Target, a YchJ-like middle NTF2-like domain-containing protein from Simiduia: MLVESCPCCSGKSYAACCGPIHAGGAAASPETLMRSRFAAHALGLFDYILASWSDEARPAVDQAGLRDWLAAAQFGHLRVIAAQDDWVEFECWYKQNDQLEQLHDRSYFVHEHGHWRYHRSEAPRSKPSVPGRNDPCPCGSGKKHKKCCG

Starting binder, a 124-residue nanobody: QLQLVESGGGLVQAGGSLRLSCTASGRTSAMGWFRQGPGKEREFVASIIWLYGDTYYADSVKGRFTISRDNAKNTLYLQMNSLKSEDTAVYYCAKLPYYGGYSGVYRPSAYTVWGKGTRVTVSS

Structure prediction before any mutation:
């Protein structure tokens, strides 16, 4: 039986990675929370994504926009560039309107009531990567980039 | 359905000023201004993250243009000062589909709701 890989790109199975966190467990770190949020986007877990925002930021979340994004986008690869105390810098890719899009951000997290929560993002300090033509396409198709989105 | 309505375009002499506005009919997360000159692709001008008020600008407009918002009126503004002939374009208001990160604010393809545009012509 093949164990399904976690959409967060940790290399672990979903059951051993984000699954328990999506089921109510607390993420151990900002990186673990960020990975669980990416996996939740890939799986369309609207309620989890909304609940994972900080108390301060959650009331202003564009819920209709989030629903539209989850319906329109196909989330692909996530790469964590750096993580420290309360922030994670990452890049990820998604396909929307037949276009490969990249998010490249530094995200900040707060610890509230025993849980890490996503608070806000700002510009990253690293440069965004460019997918190599012969690399697996970061859209997640399994094809070389040049034969898919490249 | 979210609708975006731009206004404030017109003819202005170089060195002059204009203020563009964009009224949204629904809740917003992050919004931006783009422009398209004759024979050119649509290019980024400025954006704002609605929740925190963080702003981003193209290098070509820094120090001359100011993006701002009015939460009560659900309205986005672009104050354009020291206008140059190179600023001549159709200016578009646009909305990201979700609170996006830094890299998404610069790309037209990441924006999913667009206004019809307002023409700005800068004469010498």
């Amino acid at each position: 039986m093949l164990v399904e890989s976690c959409p967060c790109c940790s290399g672990k199975s979903y059951a051993a990675c984000c699954g328990p966190i999506h089921a109510g467990g607390a993420a151990a770190s900002p990186e673990t929370l960020m990975r669980s949020r990416f996996a939740a986007h890939a799986l369309g877990l609207f309620d989890y994504i909304l609940a994972s925002w900080s108390d301060e930021a959650r009331p202003a979340v564009d819920q209709a926009g989030l629903r539209d994004w989850l319906a329109a986008a196909q989330f692909g690869h996530l790469r964590v560039i750096a993580a420290q105390d309360d922030w994670v810098e990452f890049e990820c890719w998604y396909k929307q309107n037949d276009q490969l899009e990249q998010l490249h951000d530094r995200s900040y997290f707060v610890h509230e009531h025993g849980h890490w929560r996503y608070h806000r993002s700002e510009a990253p300090r690293s440069k965004p990567s460019v997918p190599g033509r012969n690399d697996p396409c970061p859209c997640g198709s399994g094809k070389k980039h040049k034969k898919c989105c490249g | 359905q979210l609708q975006l309505v731009e206004s404030g375009g017109g003819l202005v002499q170089a060195g002059g000023s204009l203020r563009l506005s964009c009224t949204a009919s629904g809740r917003t997360s992050a919004m931006g201004w783009f422009r398209q000159g004759p024979g050119k692709e649509r290019e980024f001008v400025a954006s704002i993250i609605w929740l925190y008020g963080d702003t981003y600008y193209a290098d070509s407009v820094k120090g001359r243009f100011t993006i701002s918002r009015d939460n009560a009126k659900n309205t986005l503004y672009l104050q354009m000062n020291s206008l140059k002939s190179e600023d001549t374009a159709v200016y578009y208001c646009a909305k990201l589909p979700y609170y996006g990160g830094y890299s998404g604010v610069y790309r037209p393809s990441a924006y999913t709701v667009w206004g019809k545009g307002t023409r700005v012509t800068v004469s010498s």

The site spans the target's helices (including Ala60, Leu66 and Trp69), its strands (including Glu101 to Asp105 and Tyr118 to Glu122) and nearby loops. At the start, binder Tyr98 lies against target Trp53, Leu66 and Trp69, while binder Asp54 and Lys95 form salt bridges with target Arg120 and Asp62, respectively.

All structures and binding effects here are computed, and none is measured. Numbering runs sequentially along each chain, with no antibody scheme. Each mutant carries swaps in the nanobody and is compared with the best design so far, which I call the reference.

The thing to know about Ser29Asn with Tyr52Phe is that it weakens the predicted interaction. Binder Ser29 hydrogen bonds to target Asp62, which the asparagine only grazes. Phenylalanine keeps a ring against target Arg120 but lacks the hydroxyl to bond with the backbone of target His119. Binder Pro97 and Ser109 also lose their contacts with target Trp69 and Glu101, so the cost may be spread around.

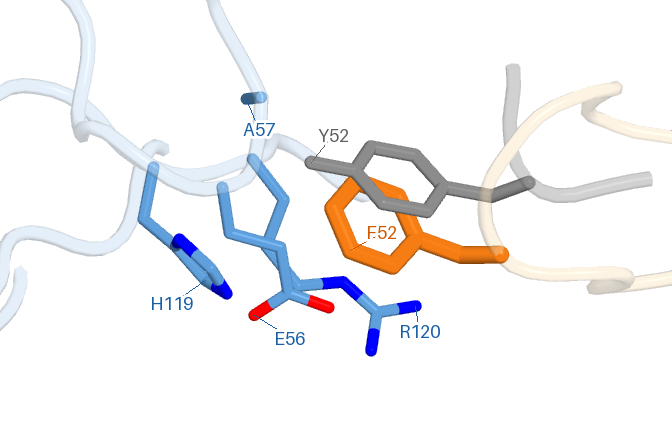
Tyr52Phe, with the old side chain in gray, the new one in orange, and target Glu56, Ala57, His119 and Arg120 in blue. The close-ups each come from a single predicted structure, whose polar contacts are dashed; the discussion ignores those that don't recur across predictions.

The Tyr52Asn and Tyr102Gln change badly hurts modelled binding. In the reference, binder Tyr52 rests on target Arg120, and binder Tyr102 on target Ala123 and Pro124. Trading both rings for smaller amides plausibly gives up too much packing, but the mutant cannot be placed reliably, so I can't say which swap matters more.

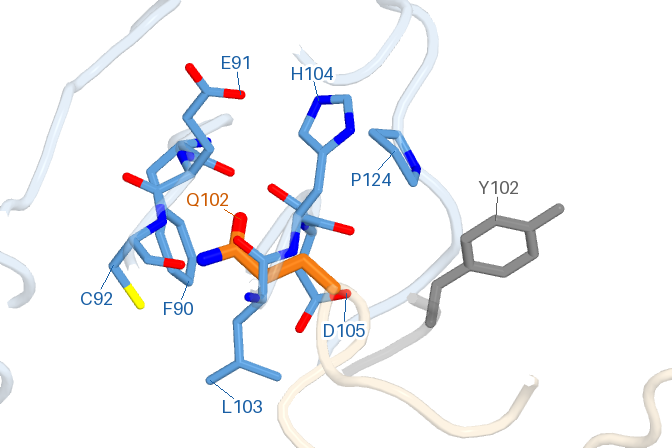
Tyr102Gln laid onto the reference pose, near target His104, Asp105 and Pro124.

The predicted outcome of Tyr52Arg with Ser109Ala is a large loss of binding. There is no dependable bound structure to inspect. Going by the old contacts, arginine would bring a positive charge next to target Arg120, and alanine cannot make the serine's hydrogen bond to target Glu101. Either could contribute.

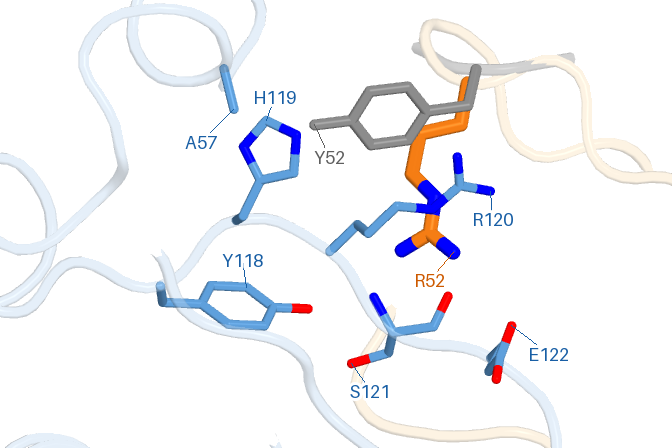
Tyr52Arg laid onto the reference pose, near target His119, Arg120 and Glu122.

My reading of the prediction is that Tyr99Met with Tyr102Leu weakens binding. The original rings lie against target Tyr118 and the target's Ala123 and Pro124 loop, respectively. Both replacements are hydrophobic, so greasiness alone seems insufficient at one or both spots, though the mutant's placement is uncertain.

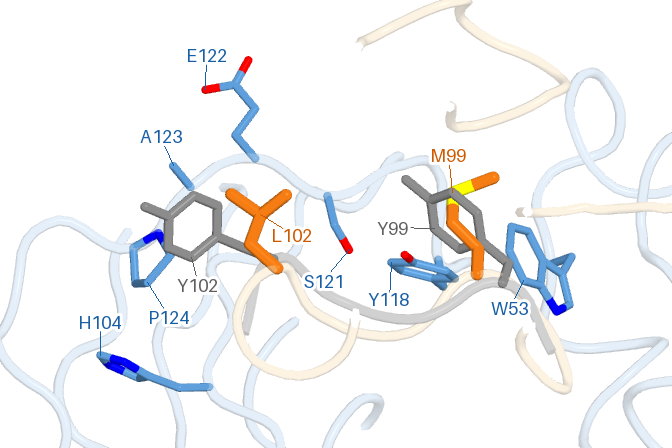
Tyr99Met and Tyr102Leu, with target Trp53, Tyr118, Ala123 and Pro124.

What to know about Thr28Pro with Thr112Ser is that it weakens the computed interaction. The two threonines only brush target Asp62 and Gln96, and neither replacement holds a consistent contact. Such marginal contacts don't explain the loss. Proline might restrict the binder's loop, but that is speculation.

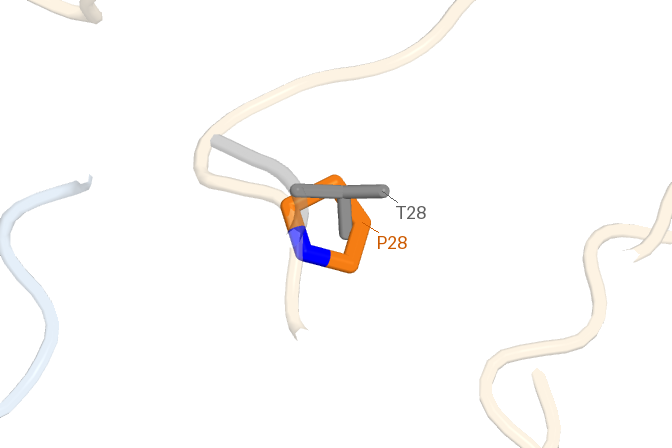
Thr28Pro, with no target residue close enough to be drawn.

The Tyr52Trp and Gly104Gln change helps predicted binding. Tryptophan gives up the hydrogen bond to the backbone of target His119 and lays its broad ring against target His119 and Arg120. Binder Gly104 has no lasting contact, whereas glutamine reaches target Leu103. Added packing probably explains the gain, though neither swap is tested alone. Both go into the new reference.

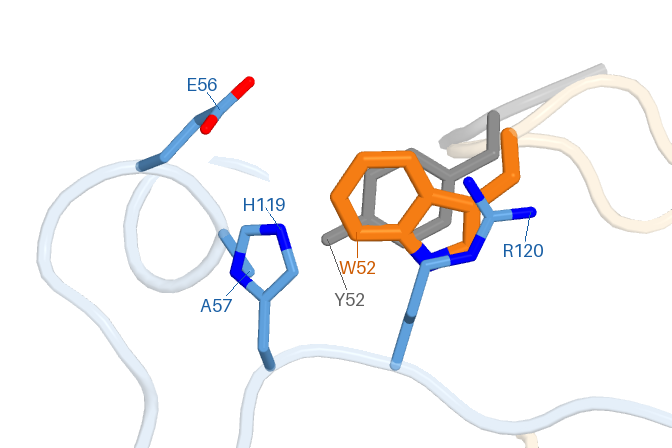
Tyr52Trp, with target Glu56, Ala57, His119 and Arg120.

The expected outcome of Tyr98Arg with Tyr99His is a severe loss of binding. In this reference, binder Tyr98 hydrogen bonds to target Arg37 and nestles among target Trp53, Val61, Leu66 and Trp69, while binder Tyr99 only skims the surface. The mutant has no trustworthy placement, but a positive charge seems a poor match for a hydrophobic patch bordered by an arginine.

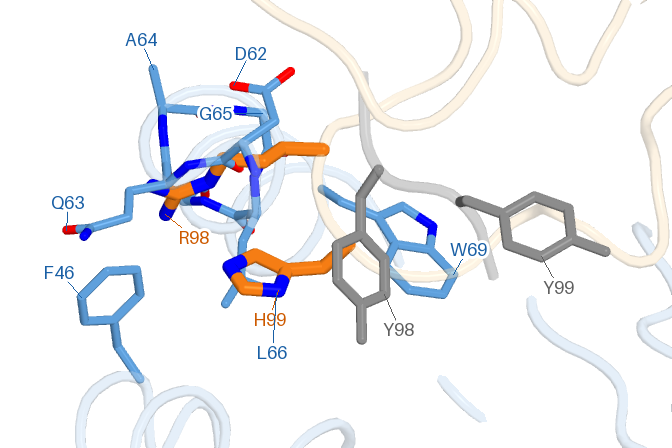
Tyr98Arg and Tyr99His laid onto the reference pose, near target Asp62, Leu66 and Trp69.

My guess, going by the model, is that Leu51Lys with Gly100Leu strengthens binding. Binder Leu51 touches target Ala57 and Ala60; lysine keeps the latter contact, lies along target Glu56 and hydrogen bonds to its backbone. Binder Gly100 hardly meets the target, but leucine reaches target His41, Trp69 and Leu103, apparently filling a largely hydrophobic space between helices and strand.

Elsewhere, binder Ser103 gains a main-chain hydrogen bond with target His104 and binder Tyr102 settles against target Asp105, although binder Lys95 loses its salt bridge. Both swaps are carried forward.

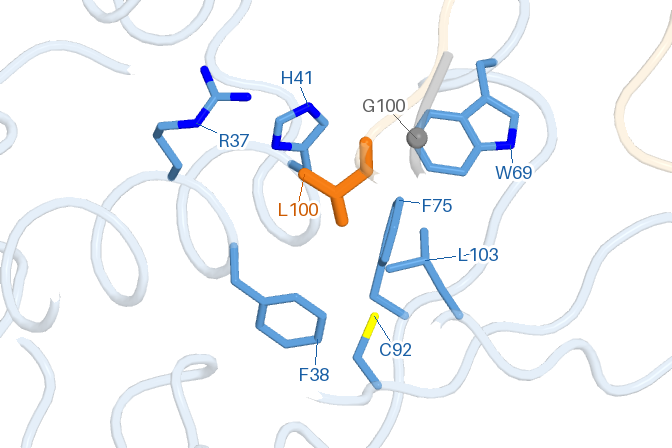
Gly100Leu, with target Phe38, His41, Trp69 and Leu103.

The thing about Tyr98Lys with Tyr99Phe is that it greatly weakens the modelled interaction. Binder Tyr98 now hydrogen bonds to target His41 from the same hydrophobic patch, and binder Tyr99 remains peripheral. No convincing complex emerges for the mutant. Since phenylalanine removes only a hydroxyl, I suspect the lysine, which replaces a well-packed ring with a flexible, charged chain.

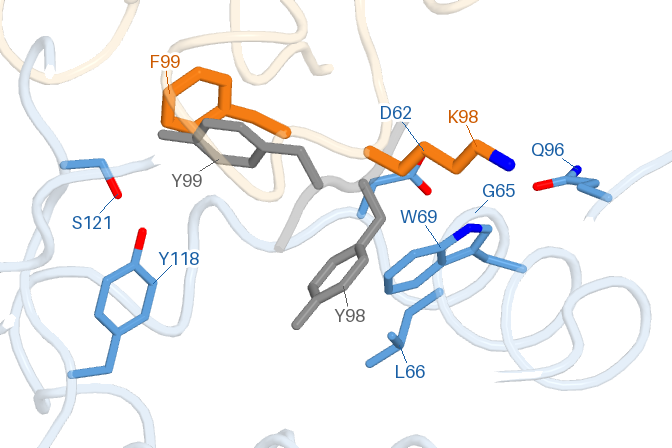
Tyr98Lys and Tyr99Phe, with target Leu66, Trp69 and Tyr118.

The Ser103Arg and Arg107Gly change is predicted to hurt binding sharply. Binder Ser103 sits close against target His104, hydrogen bonding to its backbone, and binder Arg107 forms a salt bridge with target Glu101. A bulky arginine might disrupt that close approach, and glycine cannot keep the charge pair. The mutant's own contacts are too uncertain to confirm either explanation.

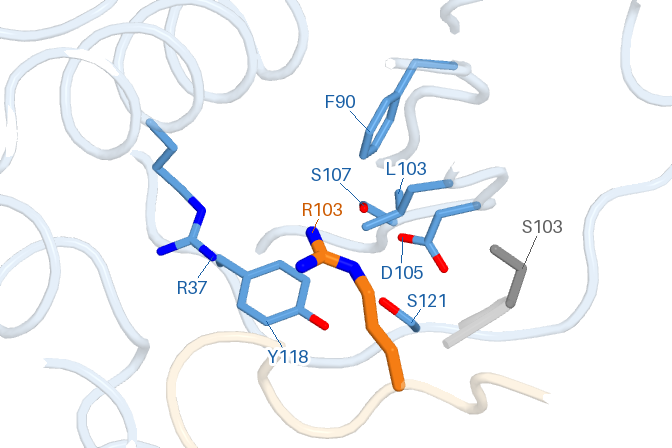
Ser103Arg laid onto the reference pose, near target Arg37, Phe90, Leu103 and Asp105.

The computed outcome of Tyr98Ala with Tyr99Asn is a large drop in binding. Alanine touches target Asp62 and Leu66, but the tyrosine's contacts with target His41, Trp53, Val61 and Trp69 are gone. Binder Asn99 picks up target Trp69 and binder Lys95 regains its salt bridge, while binder Leu100, Tyr102 and Ser103 all shed contacts. No charge is introduced here, which suggests that losing the ring at binder position 98 is costly in itself.

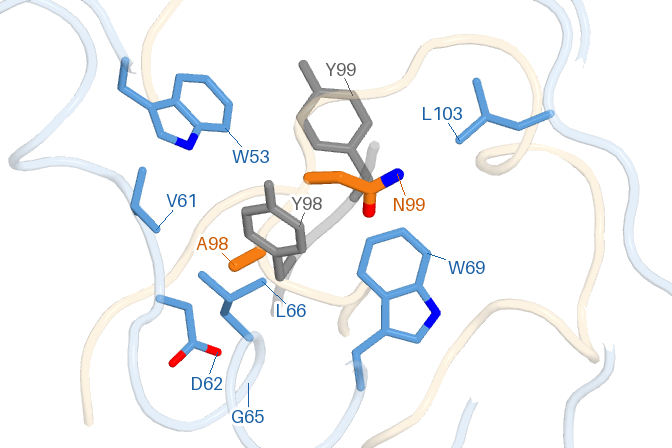
Tyr98Ala and Tyr99Asn, with target Trp53, Asp62, Leu66 and Trp69.

My expectation from the model is that Ser29Ile with Arg107Tyr strengthens binding. Binder Ser29 has no stable partner in this reference, whereas isoleucine meets the nonpolar side chains of target Trp53, Ala60 and Val61. Tyrosine trades the arginine's salt bridge for packing along target Glu101 and Gln102, plus a hydrogen bond to the latter's backbone.

Binder Pro97 also gains a main-chain bond with target Asp62, and binder Lys51 shifts to a salt bridge with target Glu56, while binder Leu100 lets go of target His41. Better coverage of both helix and strand may be the reason for the gain. This mutant becomes the reference.

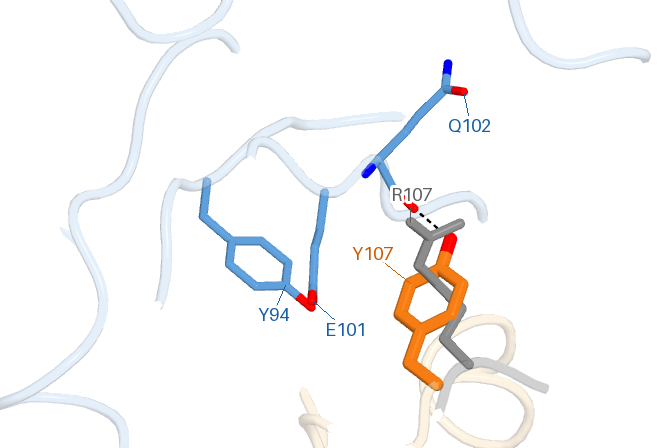
Arg107Tyr, with target Tyr94, Glu101 and Gln102.

The point to take from Asp54Gln with Tyr56Arg is that it weakens the predicted interaction. Binder Asp54 pairs with target Arg120, and neutral glutamine instead hydrogen bonds to the backbone of target Ser121. Binder position 56 makes only glancing contact near target Glu122 with either side chain. The lost salt bridge is my main suspect, though binder Ile29 also slips off target Val61.

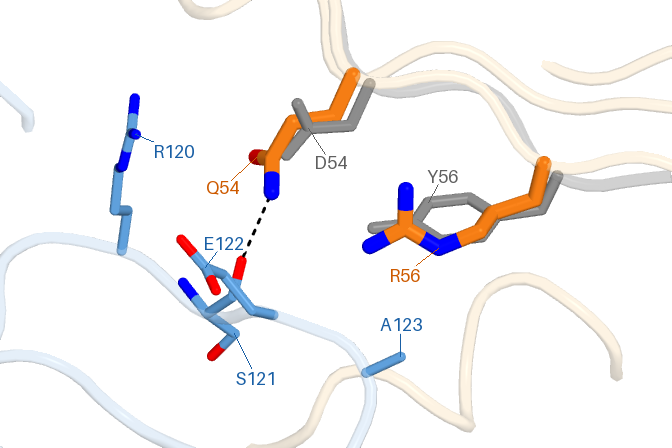
Asp54Gln and Tyr56Arg, with target Arg120, Ser121, Glu122 and Ala123.

The Thr28Ile and Asp54Ser change hurts computed binding. Binder Thr28 now shares a main-chain hydrogen bond with target Ala60, which isoleucine merely brushes. Serine still hydrogen bonds to target Arg120 but offers it no opposite charge. That fits a preference for an acid at binder position 54, although the lost backbone bond could matter too.

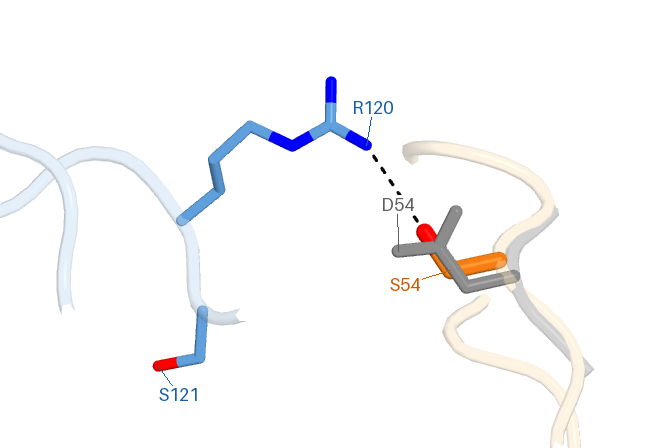
Asp54Ser, with target Arg120 and Ser121.

The predicted outcome of Arg27Asn with Tyr102Gln is no real change in binding. Asparagine loses the arginine's contact with target Val61. Glutamine keeps the hydrogen bond from its own backbone to target Asp105, and exchanges the ring's packing on target Glu122 to Pro124 for contact with target Arg120 and hydrogen bonds to target Ser121. Binder Leu100 also picks up target Arg37 and His41. Gains and losses appear to cancel, and the reference stays.

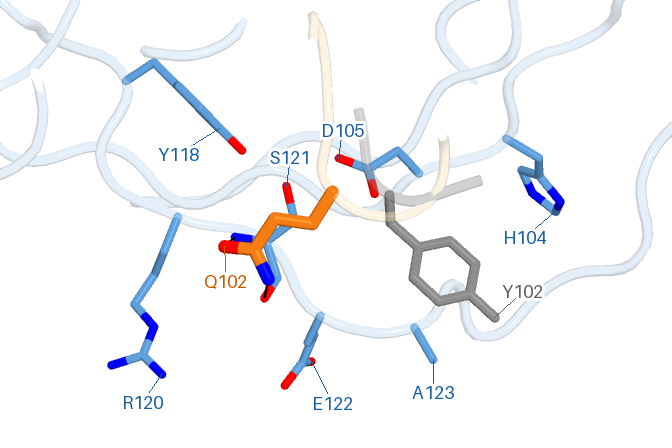
Tyr102Gln, with target Asp105, Arg120, Ser121 and Glu122.

The best design overall carries Ser29Ile, Leu51Lys, Tyr52Trp, Gly100Leu, Gly104Gln and Arg107Tyr. It is predicted to bind far better than the start, and its interface is modelled with confidence.

Its sequence: QLQLVESGGGLVQAGGSLRLSCTASGRTIAMGWFRQGPGKEREFVASIIWKWGDTYYADSVKGRFTISRDNAKNTLYLQMNSLKSEDTAVYYCAKLPYYLGYSQVYYPSAYTVWGKGTRVTVSS

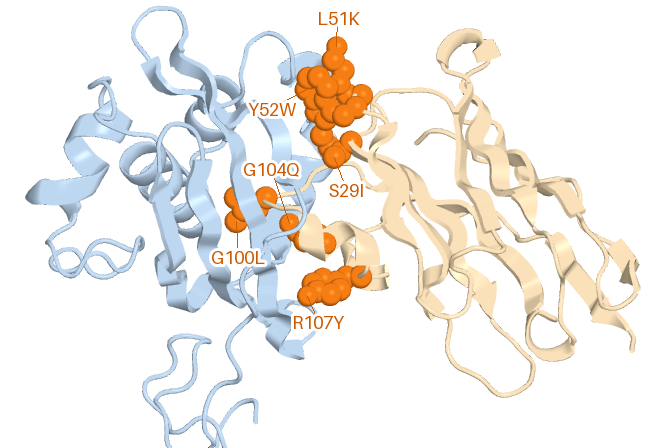
The whole final complex, with the target in pale blue, the binder in pale orange and the side chains that differ from the start as orange spheres.

So what does this target want? The swaps come in pairs, so individual roles are inferred, but the predictions favor a hydrophobic center built on binder Tyr98, against target Trp53, Val61, Leu66 and Trp69. Around it they favor aliphatic side chains at binder positions 29 and 100, and enough length at 104 to reach target Trp69 and Leu103. Along the target's strands they favor aromatics at binder positions 52 and 107, and a small residue such as serine at 103. Charges look best when paired, as binder Lys51 is with target Glu56 and binder Asp54 with target Arg120. Binder position 102 bonds through its backbone and, in at least one setting, accepts glutamine as well as tyrosine.

On the same predictions, avoid a charged or tiny residue at binder position 98, a nonaromatic one at 52, a neutral one at 54 and bulk at 103. Be wary of replacing binder Thr28 or Tyr99 as well, since every mutant that alters either is predicted to bind less well.